# Designing a minibinder for a Ruminococcus nitroreductase family protein

Target, a nitroreductase family protein from Ruminococcus: MILHNATVDTILERRSVRSYAPQQITPDELETILEAGRSAPSGMNQQSAIAVAVQSKAELAQLAELAKAAAHQDHNPFYDAPTVILVFAKMTNLAPMEDGCTAIENMLLAAKSLGIGTCWIYAVNALFASDAGVAWQDAHGIGKEYAIVGSLAAGYPAGAEPQPKEHHAFYKCI

Starting binder: MRRFKRATAGMSLEDKVTVMHEAARQADAYVKAGSRKMTRAYQAMFQYLARKNRGRPEFMKIYFSQ

The two are predicted to dock like this:
Amino acid sequence: MILHNATVDTILERRSVRSYAPQQITPDELETILEAGRSAPSGMNQQSAIAVAVQSKAELAQLAELAKAAAHQDHNPFYDAPTVILVFAKMTNLAPMEDGCTAIENMLLAAKSLGIGTCWIYAVNALFASDAGVAWQDAHGIGKEYAIVGSLAAGYPAGAEPQPKEHHAFYKCI
Amino acid sequence: MRRFKRATAGMSLEDKVTVMHEAARQADAYVKAGSRKMTRAYQAMFQYLARKNRGRPEFMKIYFSQ
Repeated sequence: MILHNATVDTILERRSVRSYAPQQITPDELETILEAGRSAPSGMNQQSAIAVAVQSKAELAQLAELAKAAAHQDHNPFYDAPTVILVFAKMTNLAPMEDGCTAIENMLLAAKSLGIGTCWIYAVNALFASDAGVAWQDAHGIGKEYAIVGSLAAGYPAGAEPQPKEHHAFYKCI
Repeated sequence: MRRFKRATAGMSLEDKVTVMHEAARQADAYVKAGSRKMTRAYQAMFQYLARKNRGRPEFMKIYFSQ
């Protein structure tokens, strides 16, 4: 029997949201999501990950066009979300990608608990491998010691609710 | 990266840790010099050894002792 509480329900109910209202999340909601990412466990407590929140409409439009080109996509890879959080990690720490992914997952769950939809966006990995993405990183003062791990789109959900997802068999008890 | 993998394959854990700290110093130097290419090259060398060894308690002891 699956036991339930607010935390378990948040984890089990979280789904990728790919349609967003144009209304921006509040500053307190953003801060709470970013704090959840900051509080994630890290390899040897090295805390390799940093988060860069982008909420400017002009910056989001630019990022979307650059990511479309780099990932060879016809649509806005951020689904017109009003917030995108980029996660980079210091590559001379022991587990930078793991730290970044752990921070992203914490942020997805915190957002869900606040009624905020999110989606993990991988197109940024193609973007920041490209000359255009490197230039963007430099122009925004994100040091070369940091490499992209991933990102999330965030905003209030719009449109149809995501359907429940069937999952493969996952575990064996010994 | 092929030459680096080959050159480090027979090293002791102590020598691998030494090479990792040097790669991190070189990456930091190239950050300051503004060379993303060289920064990425030394970061890749660091991560190669880190990923192969970071689950080993003896490696972790040596790594944080240097």

All structures and outcomes here are computed predictions that have not been tested experimentally.

## Helices 2 and 3

What does Ala24Asn do in binder helix 2, where the alanine rests against target Thr92?

Prediction: The mutation is predicted to impair binding. The variant cannot be placed reliably on the target, so its contacts are unknown. Asparagine favors helices less than alanine does and may unsettle this one.

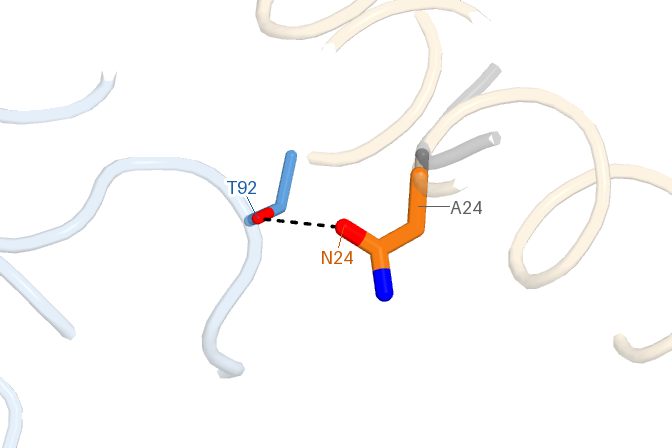
Ala24Asn beside target Thr92, with the old side chain in gray, the new one in orange and target residues in blue. Only one of the repeated predictions is pictured each time, with dashes for its possible hydrogen bonds; the text goes by what most predictions agree on, which may be fewer bonds.

How does Arg51Trp fare, replacing a helix 3 arginine that has no steady contact with the target?

Prediction: This is a predicted loss, with no dependable bound structure. No known contact explains it, though exchanging a charged side chain for a bulky aromatic one might disturb the binder itself.

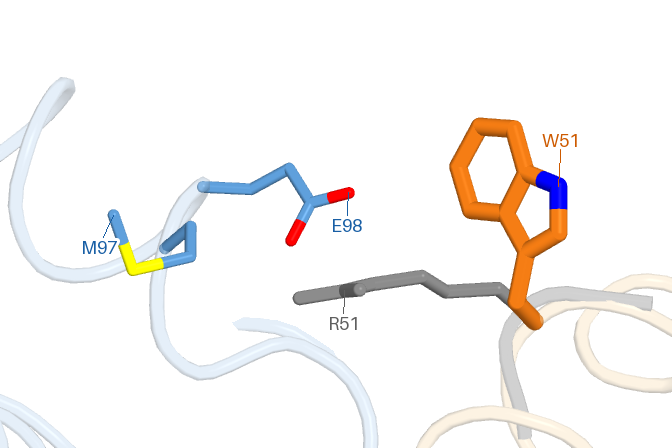
Arg51Trp with target Met97 and Glu98.

What follows from Arg40Ile + Phe46Met in helix 3, where Arg40 has no regular target partner and Phe46 lies against target Thr92, Asn93 and Leu94?

Prediction: The pair is predicted to be harmful, and the new contacts are uncertain. Flexible methionine may cover this target loop less well than a flat ring, but either mutation could be responsible.

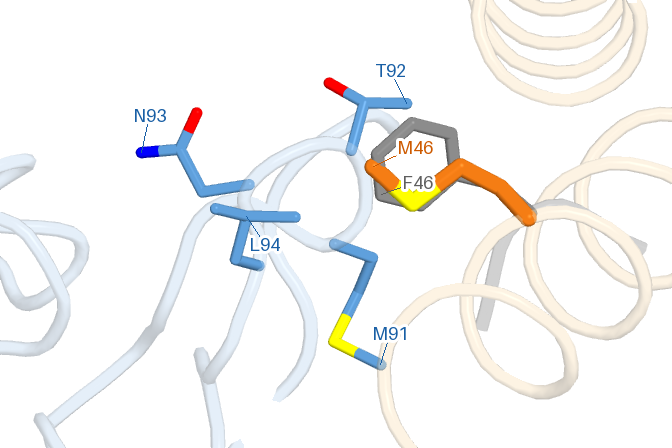
Phe46Met with target Met91, Thr92, Asn93 and Leu94.

What happens with Arg36Tyr, at a helix 3 position that touches target Val134 and Lys144?

Prediction: Predicted binding is about the same, and the starting sequence remains the working design. Tyrosine keeps both contacts and adds a hydrogen bond to the backbone of target Phe128. A ring seems to fit here, although the extra bond brings no evident benefit.

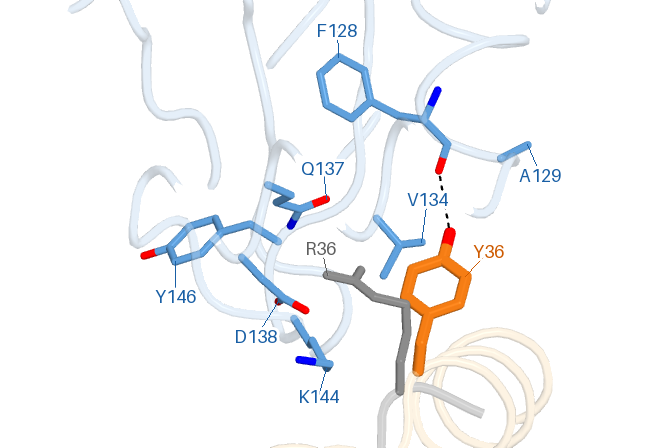
Arg36Tyr with target residues including Phe128, Val134 and Lys144.

## Around target Met44 and the Met91 to Leu94 loop

How does the binder respond to Thr39Ile + Met60Ala, when Thr39 in helix 3 touches target Lys144 and Met60 in helix 4 touches target Met44 and Leu94?

Prediction: The combination is predicted to be harmless, but offers no advantage and is not kept. Binder Ile39 still meets target Lys144, while Ala60 reaches only target Met44. Binder Gln43 also loses its hydrogen bond to the target Lys144 backbone. The long methionine appears dispensable, at least in this pairing.

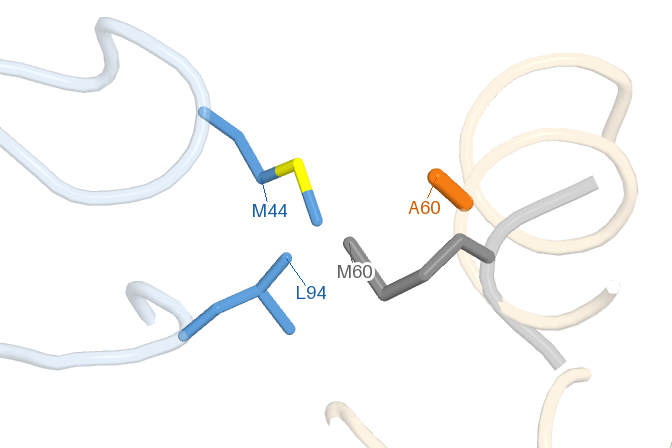
Met60Ala with target Met44 and Leu94.

What is the effect of Tyr63Gly, which removes a helix 4 side chain lying against target Leu94?

Prediction: A large predicted loss follows, leaving no reliable placement on the target. Glycine offers no side chain to cover the leucine and makes the backbone more flexible, so both packing and helix stability may suffer.

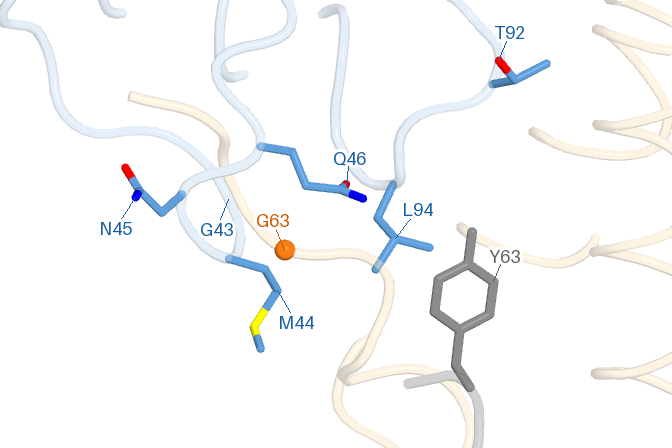
Tyr63Gly overlaid on the earlier design's pose, with target residues including Met44, Gln46 and Leu94.

What comes of Ala50Ser + Phe64Trp, where Ala50 in helix 3 grazes target Leu94 and Phe64 in helix 4 sits against target Met44 and Leu94?

Prediction: Binding is expected to change little, and the working design stays as it is. Binder Ser50 contacts target Leu94 and hydrogen bonds to its backbone, while Trp64 retains both of the phenylalanine's partners. Keeping one residue small and the other aromatic probably preserves the fit.

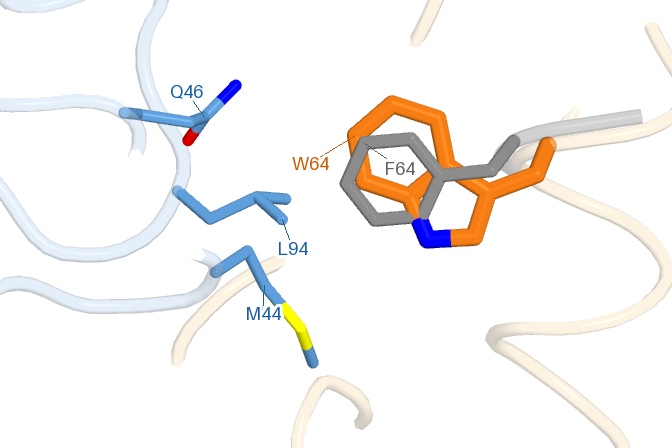
Phe64Trp with target Met44, Gln46 and Leu94.

Binder Gln43, in helix 3, touches target Met91 and hydrogen bonds to the backbone of target Lys144 and Glu145, while Phe59 in helix 4 just brushes target Leu94. What does Gln43Ile + Phe59Val do?

Prediction: The pair is predicted to impair binding severely, and no trustworthy complex emerges. Isoleucine's side chain cannot form the hydrogen bonds of glutamine's amide. That is a plausible cause, although the loss of the phenylalanine ring may contribute.

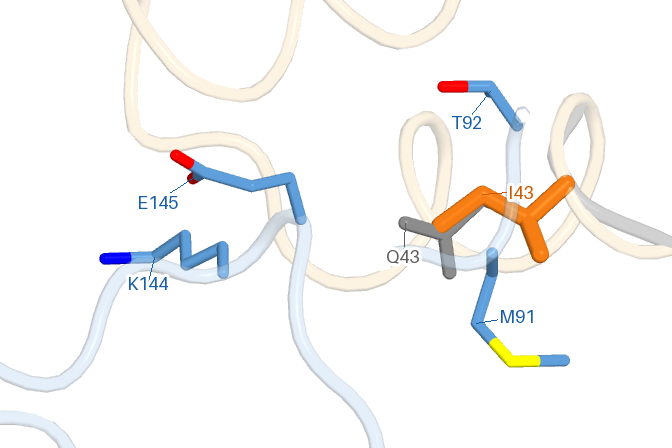
Gln43Ile superimposed on the earlier design's pose, with target Met91, Thr92, Lys144 and Glu145.

How does Ala50Val fare alone, at the helix 3 position that lightly touches target Leu94?

Prediction: Valine brings a predicted loss, and its contacts cannot be established. Since serine is tolerated here in an earlier pair, valine's branched shape may be too bulky for the space beside the target loop.

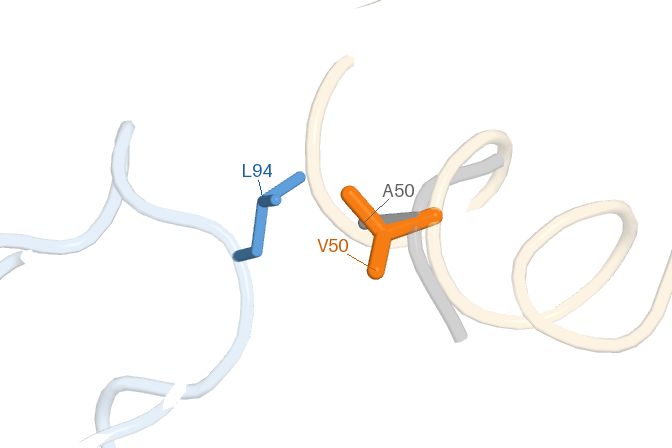
Ala50Val beside target Leu94.

What about Ala27Met, which lengthens a helix 2 side chain that only just reaches target Thr92?

Prediction: This mutation is predicted to be harmful, with the binder's position left uncertain. A longer side chain can fill a gap, but here methionine may crowd the target loop or the binder's own helices.

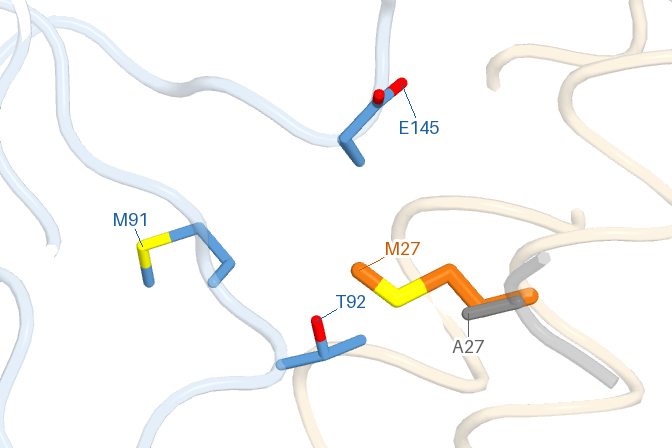
Ala27Met with target Met91, Thr92 and Glu145.

Binder Gln47, in helix 3, hydrogen bonds to the backbone of target Met91 and Asn93 and touches target Met91 and Pro96. What happens with Gln47Ile + Phe64Trp, which also enlarges the ring against target Met44 and Leu94?

Prediction: The predicted loss is large, and the variant has no convincing bound arrangement. Phe64Trp is tolerated alongside Ala50Ser, so suspicion falls on Gln47Ile, though it is not tested alone. Removing the amide could leave target backbone groups covered but without hydrogen bond partners.

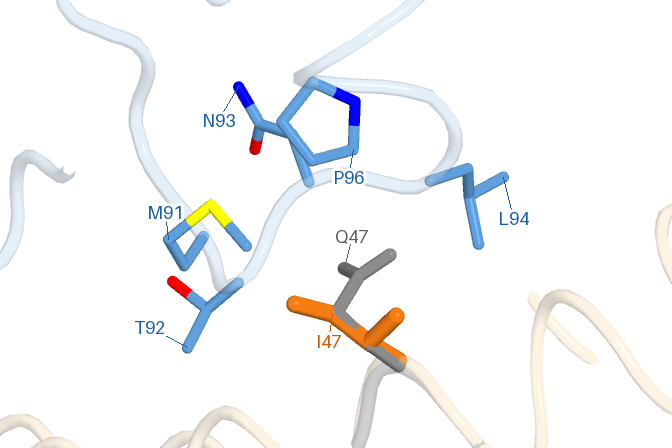
Gln47Ile overlaid on the earlier design's pose, with target residues including Met91, Asn93 and Pro96.

What does Ala24Glu do, placing a negative charge where the helix 2 alanine meets target Thr92?

Prediction: The mutation is predicted to be neutral and is not carried forward. Binder Glu24 keeps the contact with target Thr92, while binder Gln43 loses its hydrogen bond to the target Lys144 backbone. Size or polarity alone is therefore unlikely to explain the asparagine result. A preference for good helix formers would fit alanine, glutamate and asparagine alike.

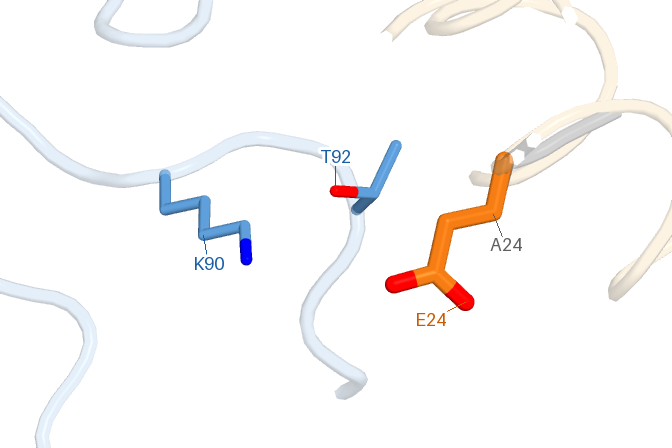
Ala24Glu with target Lys90 and Thr92.

## Near target Val134 and Lys144

What results from Arg36Trp + Gly55Ser, where Arg36 in helix 3 touches target Val134 and Lys144, and Gly55 lies in a binder loop without steady target contact?

Prediction: This is a large predicted gain, and the variant becomes the working design. Binder Trp36 keeps the old contacts, extends to target Gln137 and Asp138, and hydrogen bonds to that aspartate. Binder Ser55 finds no lasting partner on the target.

The contacts point to the tryptophan, although the two mutations arrive together. Its broad double ring can cover the target helix while its ring NH donates a hydrogen bond. Tyrosine does not gain these contacts, which suggests that being aromatic is not enough.

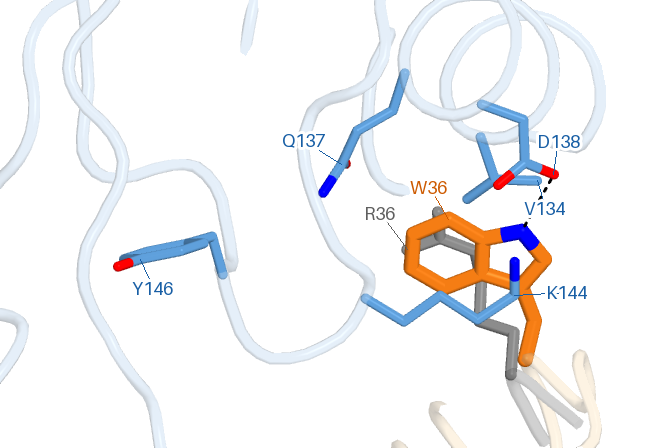
Arg36Trp with target Val134, Gln137, Asp138, Lys144 and Tyr146.

Binder Ser35, in a loop, skims target Lys144, while Trp36 engages target Val134, Gln137, Asp138 and Lys144. How does Ser35Asp + Trp36Arg compare with the working design?

Prediction: It is predicted to impair binding greatly and is set aside. Binder Arg36 reaches only target Val134 and Lys144, and Asp35 makes no steady target contact. Binder Arg40 also loses a contact with target Ala147 that the working design has. Ser55 is still present, which strengthens the case for Trp36, but Ser35Asp may share in the loss.

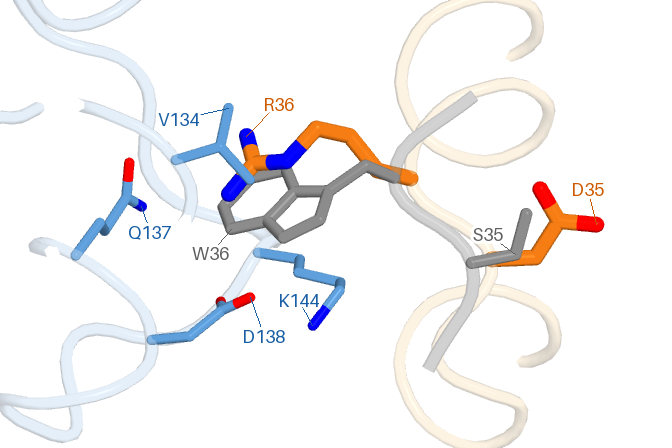
Ser35Asp + Trp36Arg with target Val134, Gln137, Asp138 and Lys144.

## Helix 4 and positions outside the contact surface

What is the effect of Met45Arg + Met60Ala, when Met45 in helix 3 has no consistent target contact and Met60 in helix 4 lies against target Met44 and Leu94?

Prediction: The pair is predicted to improve binding, and both mutations join the working design. Binder Arg45 has no steady target partner, Ala60 touches only target Met44, and binder Ala50 loses its contact with target Leu94. These contacts do not explain the gain. Met60Ala also appears in a neutral pair, hinting at a role for Arg45, but the surrounding sequence differs and neither mutation is isolated.

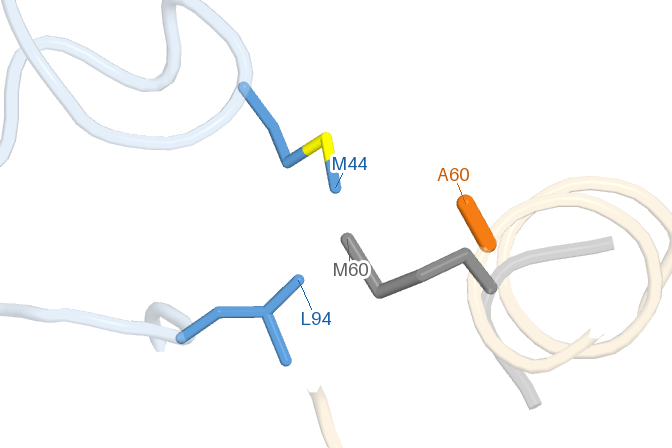
Met60Ala beside target Met44 and Leu94.

What does Lys32Glu do, reversing the charge of a helix 2 residue that makes no sustained contact with the target?

Prediction: The reversal gives a predicted gain and is kept. Binder Glu32 makes no steady target contact either, so any explanation is indirect. It may ease repulsion among the binder's many positive side chains.

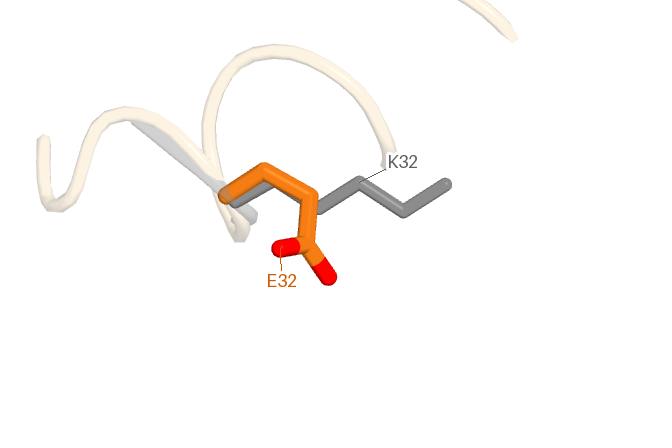
Lys32Glu, with no target residue near enough to be drawn.

## The whole interface

The best design carries Lys32Glu + Arg36Trp + Met45Arg + Gly55Ser + Met60Ala. Its interface is modelled with confidence, and it shows a large predicted gain over the start.

Final binder: MRRFKRATAGMSLEDKVTVMHEAARQADAYVEAGSWKMTRAYQARFQYLARKNRSRPEFAKIYFSQ

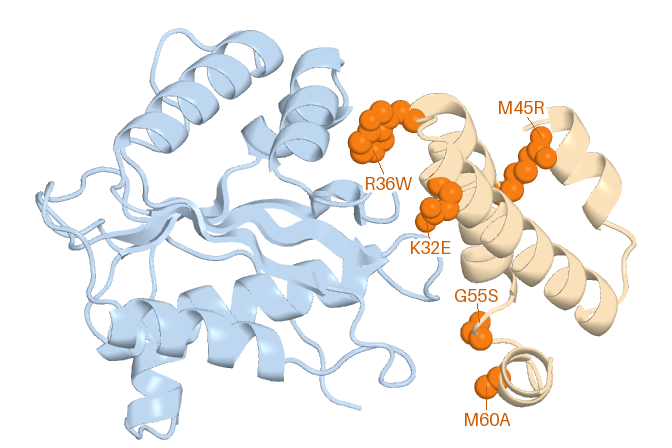
The final complex, with the target in pale blue, the binder in pale orange and side chains that differ from the start as orange spheres.

The predictions favor a binder whose helix 3 offers hydrogen bonds to the backbone of two target loops. Binder Gln47 bonds to target Met91 and Asn93, Gln43 to target Lys144, and Arg40 to target Lys144 and Tyr146. Just beyond the helix, binder Arg54 bonds to the target Leu94 backbone and forms a salt bridge with target Glu98, though it is never varied.

Around these polar contacts, the predictions favor aromatic side chains. Tryptophan suits binder position 36, against target Val134, Gln137, Asp138 and Lys144. Binder Phe46 covers target Thr92 and Asn93, while binder Phe59, Tyr63 and Phe64 gather around target Leu94. Small residues appear to suit binder positions 27 and 50, a good helix former suits 24, and alanine suffices at 60. Glutamate is favored at 32 even without direct contact.

The changes to avoid, according to the predictions, are glycine at binder position 63, asparagine at 24, methionine at 27, valine at 50 and tryptophan at 51. Paired mutations also argue against replacing Gln43 or Gln47 with isoleucine, or giving up the rings at 36 and 46.